# Designing a nanobody against a bacterial DUF433 domain-containing protein

The target is a bacterial DUF433 domain-containing protein: MTPSLNGQALIIRNERGLTISGTRITLYDVMDYMSAQYPPKFIQELFELTEEQIKAALAYIETNRDTVEAEYQIVLKEAEELRRHYEEKNRDLIARLAAQPPKPGQEAVRAKLQAAKAKFESRS

The starting nanobody, numbered sequentially along its chain: QLQLVESGGGLVQAGGSMRLSCAASGTIRKMIVGWHRQAPGKQRELVAKIILSFPYYDDSVKGRFTISRDNTKNTVYLQMNSLKVEDTAVYYCAAIKSIRSPPYYWGQGTQVTVSS

Predicted structure:
């Protein structure tokens, strides 16, 4: 008998939302690849799910389509906001690294890069 | 944590070929790994990406560029053939865990310049 023998649902709700029991994989993670039209076998391999786990996830999504889709749209919106945040943070990090005082070795590397850039530009 | 280092860029004549490499400091086997490029005055754009064995290409490079991976070396390659002046850009390697998450790991970039 599979994990469902305990009377435990294979799909549970926790602080991350709808989640495959015993894993950190949410149904929204599964929907990321379903909406990109990856086959169930690919999704199963990617997340290292058992056949029971992927089947339960897909069945839950189909049975509860409206609810899961609504929650997924919220997850997508939050992911887009986070993506914009990290893009701003990455720009700041690059600027800080460029402004740092040279260290031993970094000065030599910087000099080599500047020399290579100058040589390249003079050949344009 | 994860560090990406691009290599293989340089100057090449139009119609020529070049291979870029992206070496990772750790396993990238199940990550989405992609190549992006940014030309002067333009937005950074996705060129190609690969998940497991599934490649994807922007229409502007389809048929000319090939992305591949070597999991034993934790390295992803971009083979660029039939290069055009329009392909001139800084090419960045990126890796992320999920298609809805932003790239968290970026390389420093490698310049590709295609001369006429």
């Amino acid at each position: 008998m599979t994990p469902s023998l305990n009377g435990q649902a294979l799909i549970i709700r926790n602080e991350r939302g709808l989640t495959i029991s015993g894993t950190r994989i949410t149904l929204y993670d599964v929907m990321d690849y379903m909406s990109a039209q990856y086959p169930p076998k690919f999704i199963q391999e990617l997340f290292e799910l058992t056949e029971e786990q992927i089947k339960a996830a897909l069945a839950y999504i189909e049975t509860n389509r409206d609810t899961v889709e609504a929650e997924y749209q919220i997850v997508l919106k939050e992911a887009e906001e986070l993506r914009r945040h990290y893009e701003e943070k990455n720009r700041d990090l690059i600027a800080r690294l460029a402004a740092q005082p040279p260290k031993p070795g970094q000065e030599a590397v910087r000099a080599k890069l500047q020399a290579a850039k100058a040589k390249f530009e003079s050949r344009s | 944590q994860l560090q990406l280092v691009e290599s293989g860029g340089g100057l090449v004549q139009a119609g020529g070929s070049m291979r870029l490499s992206c070496a990772a400091s750790g396993t990238i086997r199940k990550m989405i790994v992609g190549w992006h490029r940014q030309a002067p005055g333009k937005q950074r754009e996705l060129v190609a990406k690969i998940i497991l064995s599934f490649p994807y290409y922007d229409d502007s490079v389809k048929g000319r560029f090939t992305i591949s991976r070597d999991n034993t070396k934790n390295t992803v390659y971009l083979q660029m053939n039939s290069l055009k002046v329009e392909d001139t850009a800084v090419y960045y390697c990126a890796a992320i865990k999920s298609i809805r998450s932003p790239p968290y790991y970026w390389g420093q970039g490698t310049q590709v310049t295609v001369s006429s």

All structures and effects on binding here are computed, not measured, and each outcome reflects how a structure prediction model judges the interface.

## The three CDR loops

The first variant, I99P+Y104E in the binder's CDR3, leaves the modelled interaction about as strong as before. Pro99 lies against target Asp32 and Tyr33, as the isoleucine does, and adds a backbone hydrogen bond to target Arg83. Glu104 only grazes that arginine, where Tyr104 has no consistent partner. The pose moves without a net benefit, so the starting design stays.

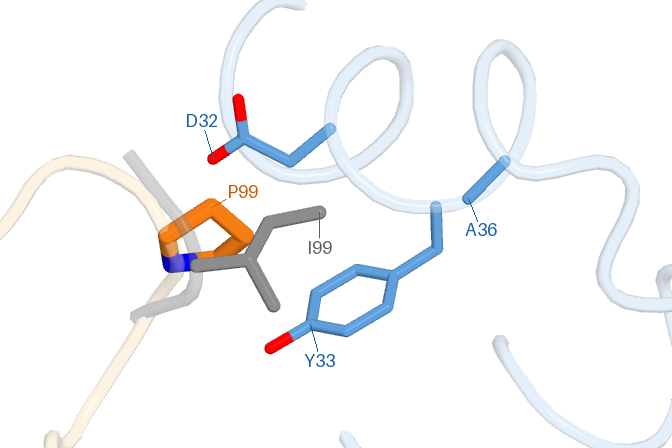
Close-up of I99P with target Asp32, Tyr33 and Ala36, showing the old side chain in gray, the new one in orange and target residues in blue. Only one of the repeated predictions is pictured each time, with dashes for its possible hydrogen bonds; the text counts only contacts that most of the models share.

L52I, in CDR2, weakens the modelled interaction. Leu52 rests on target Phe42 and Glu45, but with isoleucine the binder cannot be placed reliably. The two side chains are the same size, so branching next to the backbone is probably the difficulty.

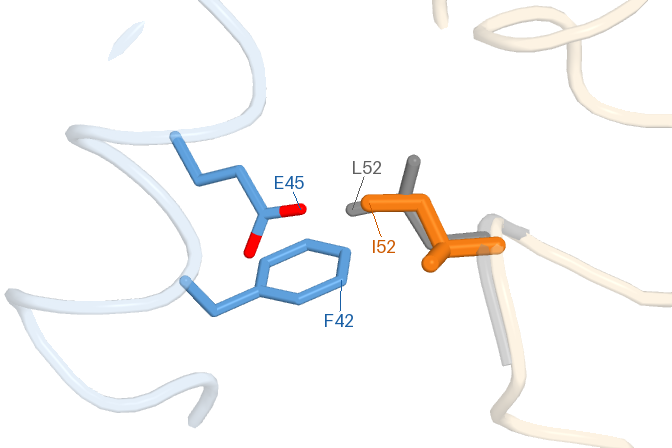
L52I laid onto the earlier design's pose, with target Phe42 and Glu45.

With R29S+F54H, predicted binding is essentially unchanged. In CDR1, Ser29 gives up the arginine's glancing contact with target Glu48. In CDR2, His54 keeps the phenylalanine's contact with target Phe42 and adds Tyr38, while the pose shifts and binder Pro103 meets target Tyr86. The added contacts bring no overall advantage, and neither mutation is kept.

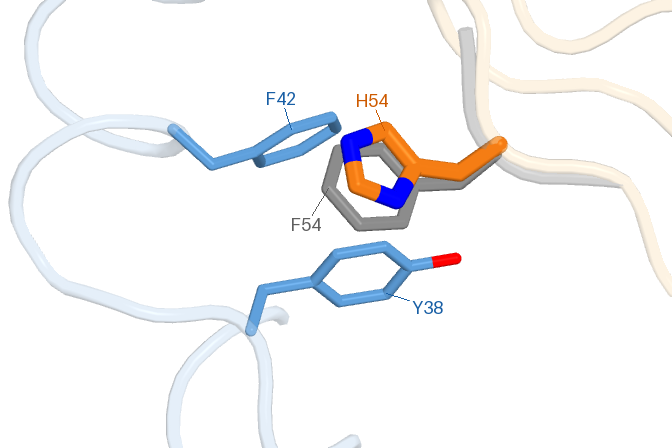
F54H with target Tyr38 and Phe42, the old binder laid onto the new pose.

Y104F makes no appreciable difference to the modelled interaction. Although the pose moves, neither ring at this CDR3 position touches the target consistently, which may be why the hydroxyl matters little.

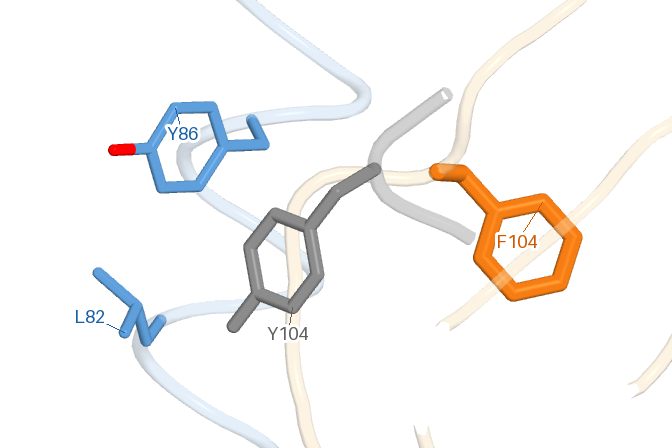
Y104F with target Leu82 and Tyr86.

The CDR1 mutation I32V makes the modelled interaction weaker. Binder Ile32 only brushes target Tyr33, yet removing one carbon leaves the binding pose uncertain. So slight a contact does not explain the result.

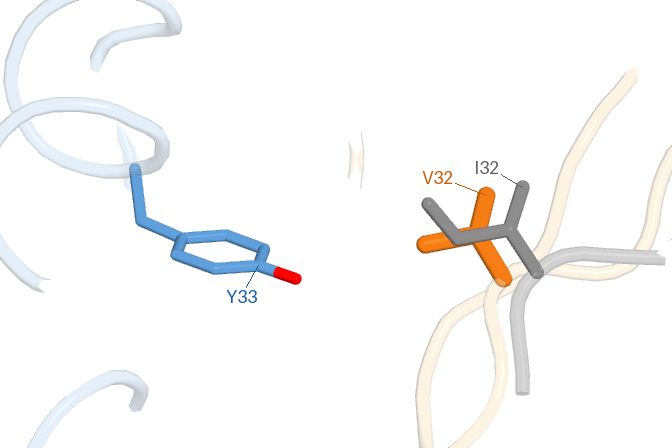
I32V with target Tyr33.

## The aromatic patch and Glu48

F54Y strengthens the modelled interaction and becomes the best design so far. Phe54 touches only target Phe42, whereas Tyr54, in an adjusted pose, lies against Tyr38, Pro39 and Phe42. Aromatic rings pack well against proline and against each other, and tyrosine seems to cover this patch more fully than phenylalanine or the smaller histidine.

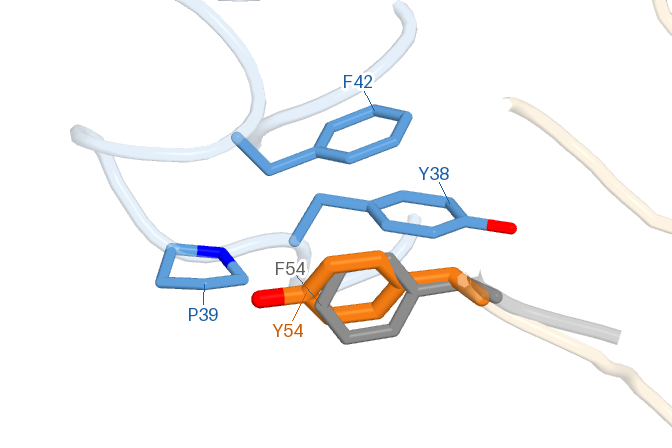
F54Y with target Tyr38, Pro39 and Phe42.

On that background, K30Y lowers predicted binding. Lys30 in CDR1 lies along target Glu48 and forms a salt bridge with it, while the tyrosine variant has no dependable pose. A neutral ring cannot replace the charge pair, which is a likely reason for the loss.

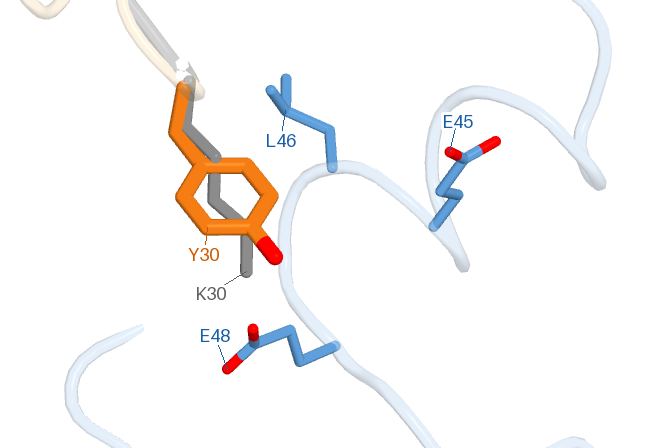
K30Y laid onto the earlier design's pose, with target Glu45, Leu46 and Glu48.

## CDR2 and CDR3 along the target's helices and loop

The modelled interaction gets much weaker with I51S+R100A. Before mutation, Ile51 in CDR2 sits among target Tyr33, Tyr38 and Phe42. Arg100 in CDR3 forms salt bridges with target Asp29 and Asp32 and also lies against Val75, Leu76 and Ala79. With both side chains cut short, no reliable pose emerges. Lost hydrophobic packing and lost charge pairing are both plausible causes, and this variant cannot separate them.

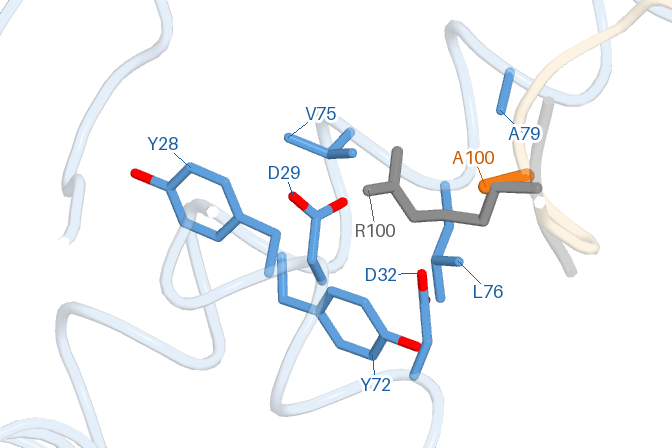
R100A laid onto the earlier design's pose, with target residues including Asp29, Asp32, Val75, Leu76 and Ala79.

I99P+P103I makes the modelled interaction much stronger, and both mutations join Tyr54 in the best design so far. Pro99 keeps the isoleucine's contacts with target Asp32 and Tyr33, while Ile103 loses the proline's steady contact with target Tyr86. The binder repositions, bringing its Lys30 against target Leu46.

These contacts hardly account for so large a gain. Proline restricts the backbone, so moving it may favor a better-fitting CDR3 shape. I99P gives no gain when paired with Y104E, however, and neither mutation here can take the credit alone.

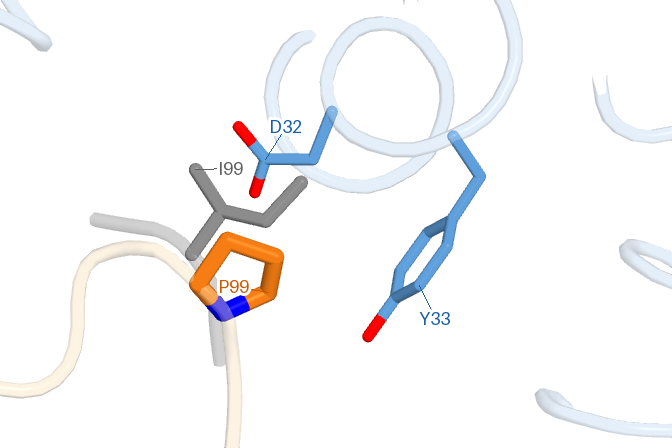
I99P with target Asp32 and Tyr33.

Y56R, in CDR2, gives a stronger modelled interaction and is carried forward. Tyr56 has no regular partner on the target. In the shifted pose, Arg56 hydrogen-bonds to the backbone of target Ala36 and rests on Tyr38. Its long side chain, tipped with hydrogen-bond donors, appears to extend the interface to where a target helix gives way to a loop.

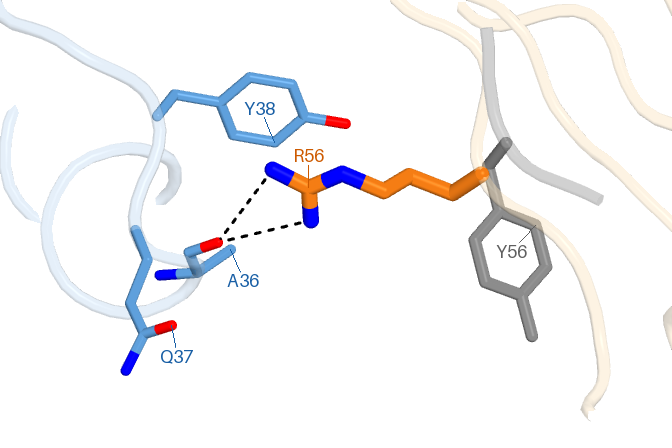
Y56R with target Ala36, Gln37 and Tyr38.

Predicted binding holds level with P102I, so Pro102 stays. Either residue at this CDR3 position contacts target Leu82, Arg83 and Tyr86. This helical surface apparently accepts another nonpolar side chain of comparable bulk.

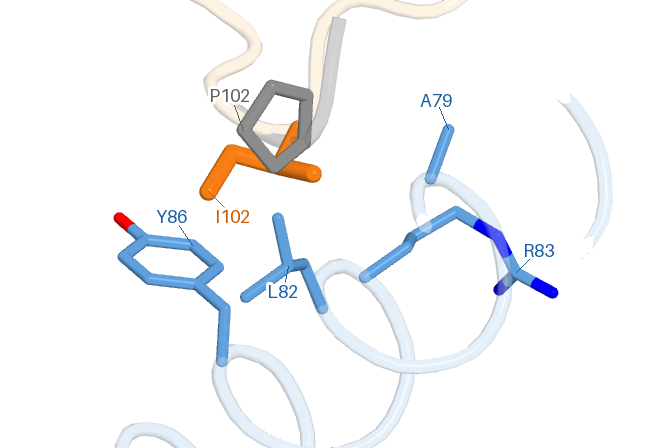
P102I with target Ala79, Leu82, Arg83 and Tyr86.

Y54F+P102S weakens the modelled interaction. Phe54 retains the tyrosine's contacts with target Tyr38, Pro39 and Phe42. Ser102 still reaches target Leu82 and Arg83 but not Tyr86. Binder Ile103, which does lie against Tyr86 in the best design so far, loses it too. Reduced packing there may contribute, but so may the reversal of the earlier, favorable F54Y.

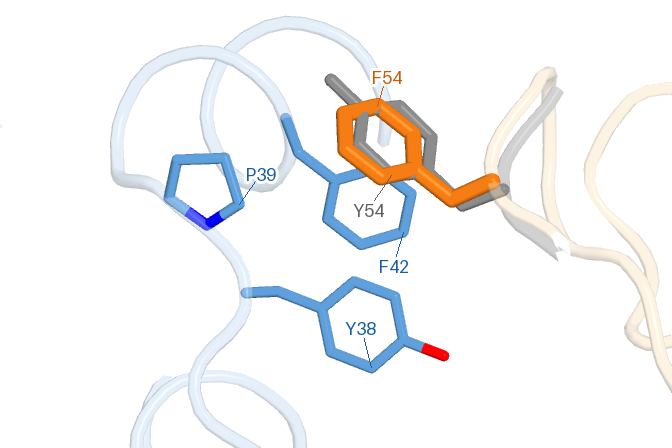
Y54F with target Tyr38, Pro39 and Phe42.

R56D+S101T leaves the modelled interaction far weaker. The pose changes, and Asp56 makes neither the hydrogen bond to target Ala36 nor the contact with Tyr38. Thr101 in CDR3 loses the serine's faint touch on target Arg83. Aspartate is short and cannot donate a hydrogen bond as arginine does, making it the likelier culprit, though the threonine could also disturb its loop.

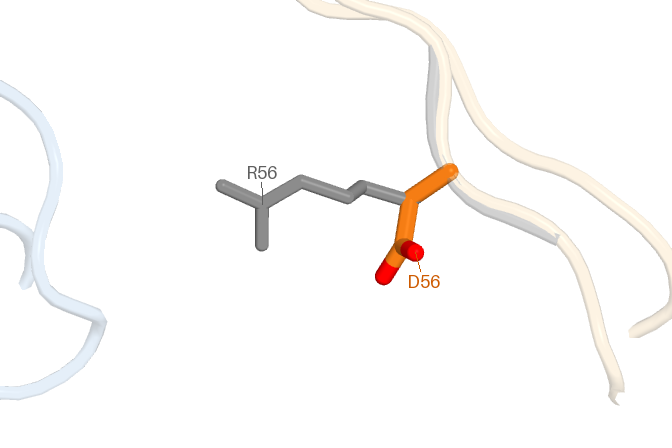
R56D, with the old binder laid onto the new pose.

## The surface around Phe42 and Leu46

With L52I+P102A, the modelled interaction gets weaker. Position 52 still meets target Phe42, Glu45 and Leu46, and position 102 still meets Leu82, Arg83 and Tyr86. The one contact lost is between binder Ile103 and target Tyr86. L52I is already unfavorable on its own in the starting design, so the alanine need not be responsible.

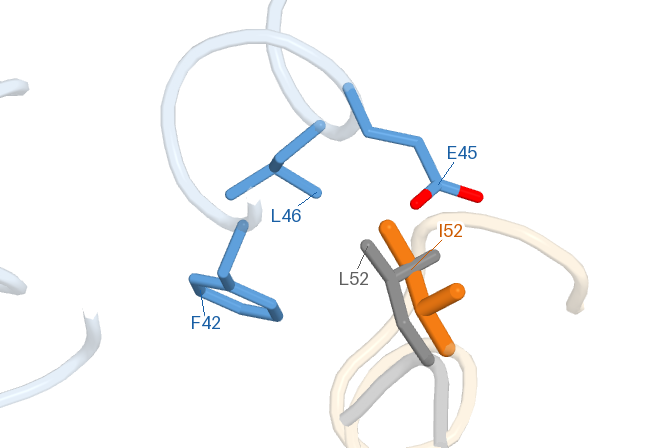
L52I with target Phe42, Glu45 and Leu46.

I51V has little effect on predicted binding and is not adopted. Valine lets go of target Tyr33 but stays against Tyr38 and Phe42. A slightly smaller hydrophobic residue thus seems sufficient at this CDR2 position.

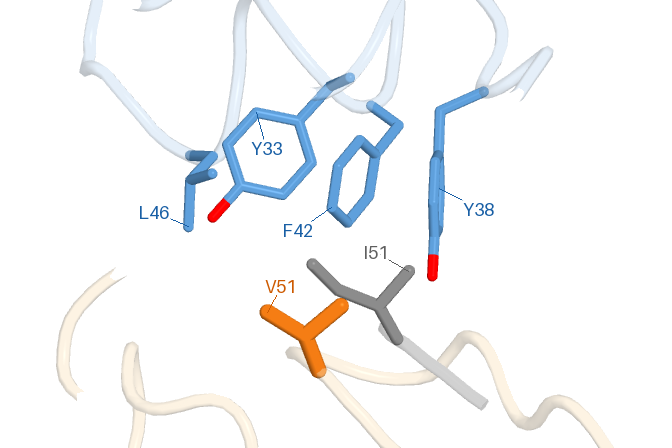
I51V with target Tyr33, Tyr38, Phe42 and Leu46.

At the neighboring position, L52V weakens the modelled interaction. Leucine spans target Phe42, Glu45 and Leu46, whereas valine reaches only Phe42. The pose shifts, and binder Lys30 loses its packing against target Leu46 and Glu48. Taken with the isoleucine results, this suggests that the site needs both leucine's reach and its shape.

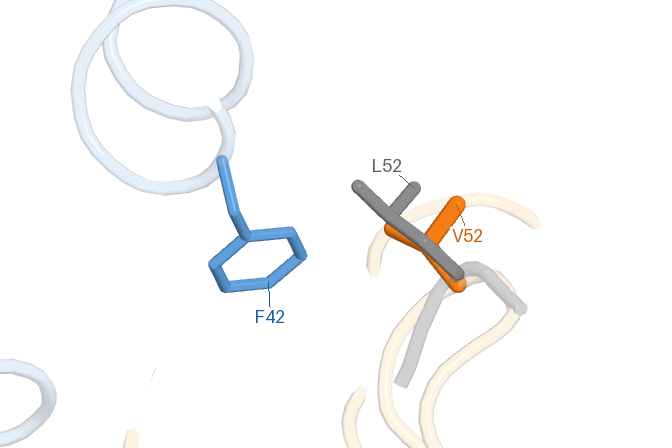
L52V with target Phe42, the old binder laid onto the new pose.

## The acidic sites

R100V sharply weakens the modelled interaction. Valine still touches target Asp32, but the salt bridges to Asp29 and Asp32 disappear, along with the packing against Val75, Leu76 and Ala79. As the binder shifts, its Tyr54 leaves target Tyr38 and Pro39, and its Lys30 no longer lies along Glu48. A new backbone hydrogen bond between binder Lys97 and target Tyr33, and a contact between binder Pro99 and target Ala36, do not compensate. Arg100 appears to anchor the orientation of all three loops.

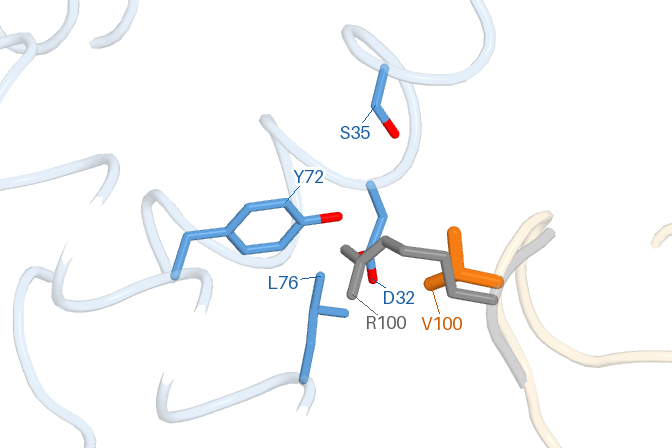
R100V with target Asp32, Ser35, Tyr72 and Leu76, the old binder laid onto the new pose.

Predicted binding falls with K30I+I103N. Ile30 keeps the contact with target Leu46 but loses both the packing and the salt bridge with Glu48, and the polar Asn103 does not hold on to target Tyr86. Either loss could matter, although K30Y also points to a preference for lysine at position 30.

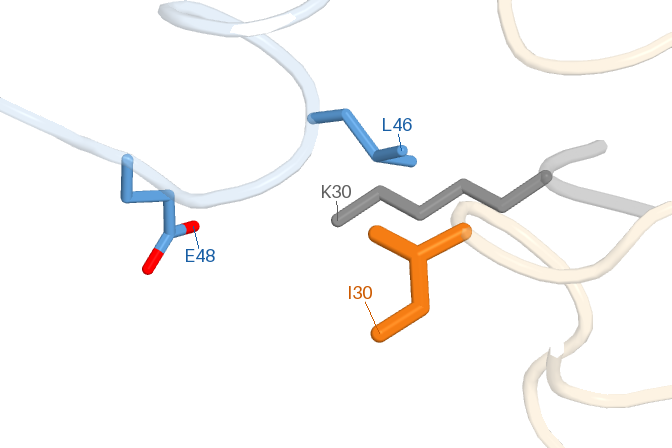
K30I with target Leu46 and Glu48.

## The whole interface

The best design overall carries F54Y+Y56R+I99P+P103I. Its modelled interaction is much stronger than that of the starting nanobody, and its interface is predicted with confidence.

Its sequence is: QLQLVESGGGLVQAGGSMRLSCAASGTIRKMIVGWHRQAPGKQRELVAKIILSYPRYDDSVKGRFTISRDNTKNTVYLQMNSLKVEDTAVYYCAAIKSPRSPIYYWGQGTQVTVSS

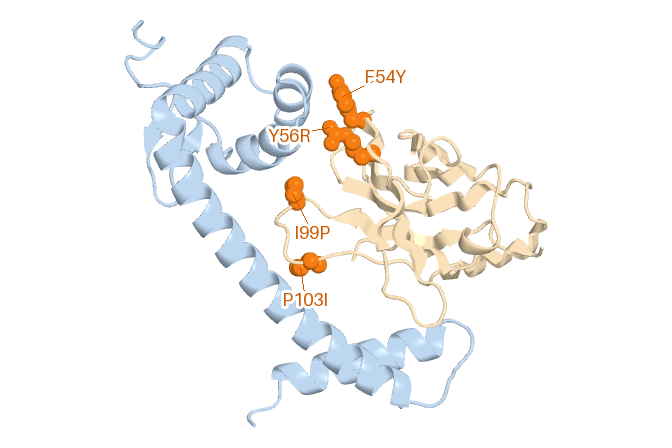
The whole final complex, with the target in pale blue, the binder in pale orange and the side chains that differ from the start as orange spheres.

The predictions favor a binder that meets the target's acidic sites with long, positively charged side chains. Binder Arg100 pairs with target Asp29 and Asp32 while lying against Val75, Leu76 and Ala79, and binder Lys30 pairs with target Glu48. Around the target's aromatic patch at Tyr38 and Phe42, they favor a CDR2 with isoleucine or valine at 51, leucine at 52, tyrosine at 54 and an arginine at 56 that reaches the backbone of target Ala36. In CDR3, they favor Pro99 and Ile103 together, with proline or isoleucine at 102 to cover target Leu82, Arg83 and Tyr86.

The changes to avoid, by the same predictions, are removing the positive charge at binder position 30 or 100, putting a β-branched residue at 52, and shortening Ile32. Serine at 51, aspartate at 56, threonine at 101, small residues at 102 and asparagine at 103 are also suspect, though each appears only alongside a second mutation.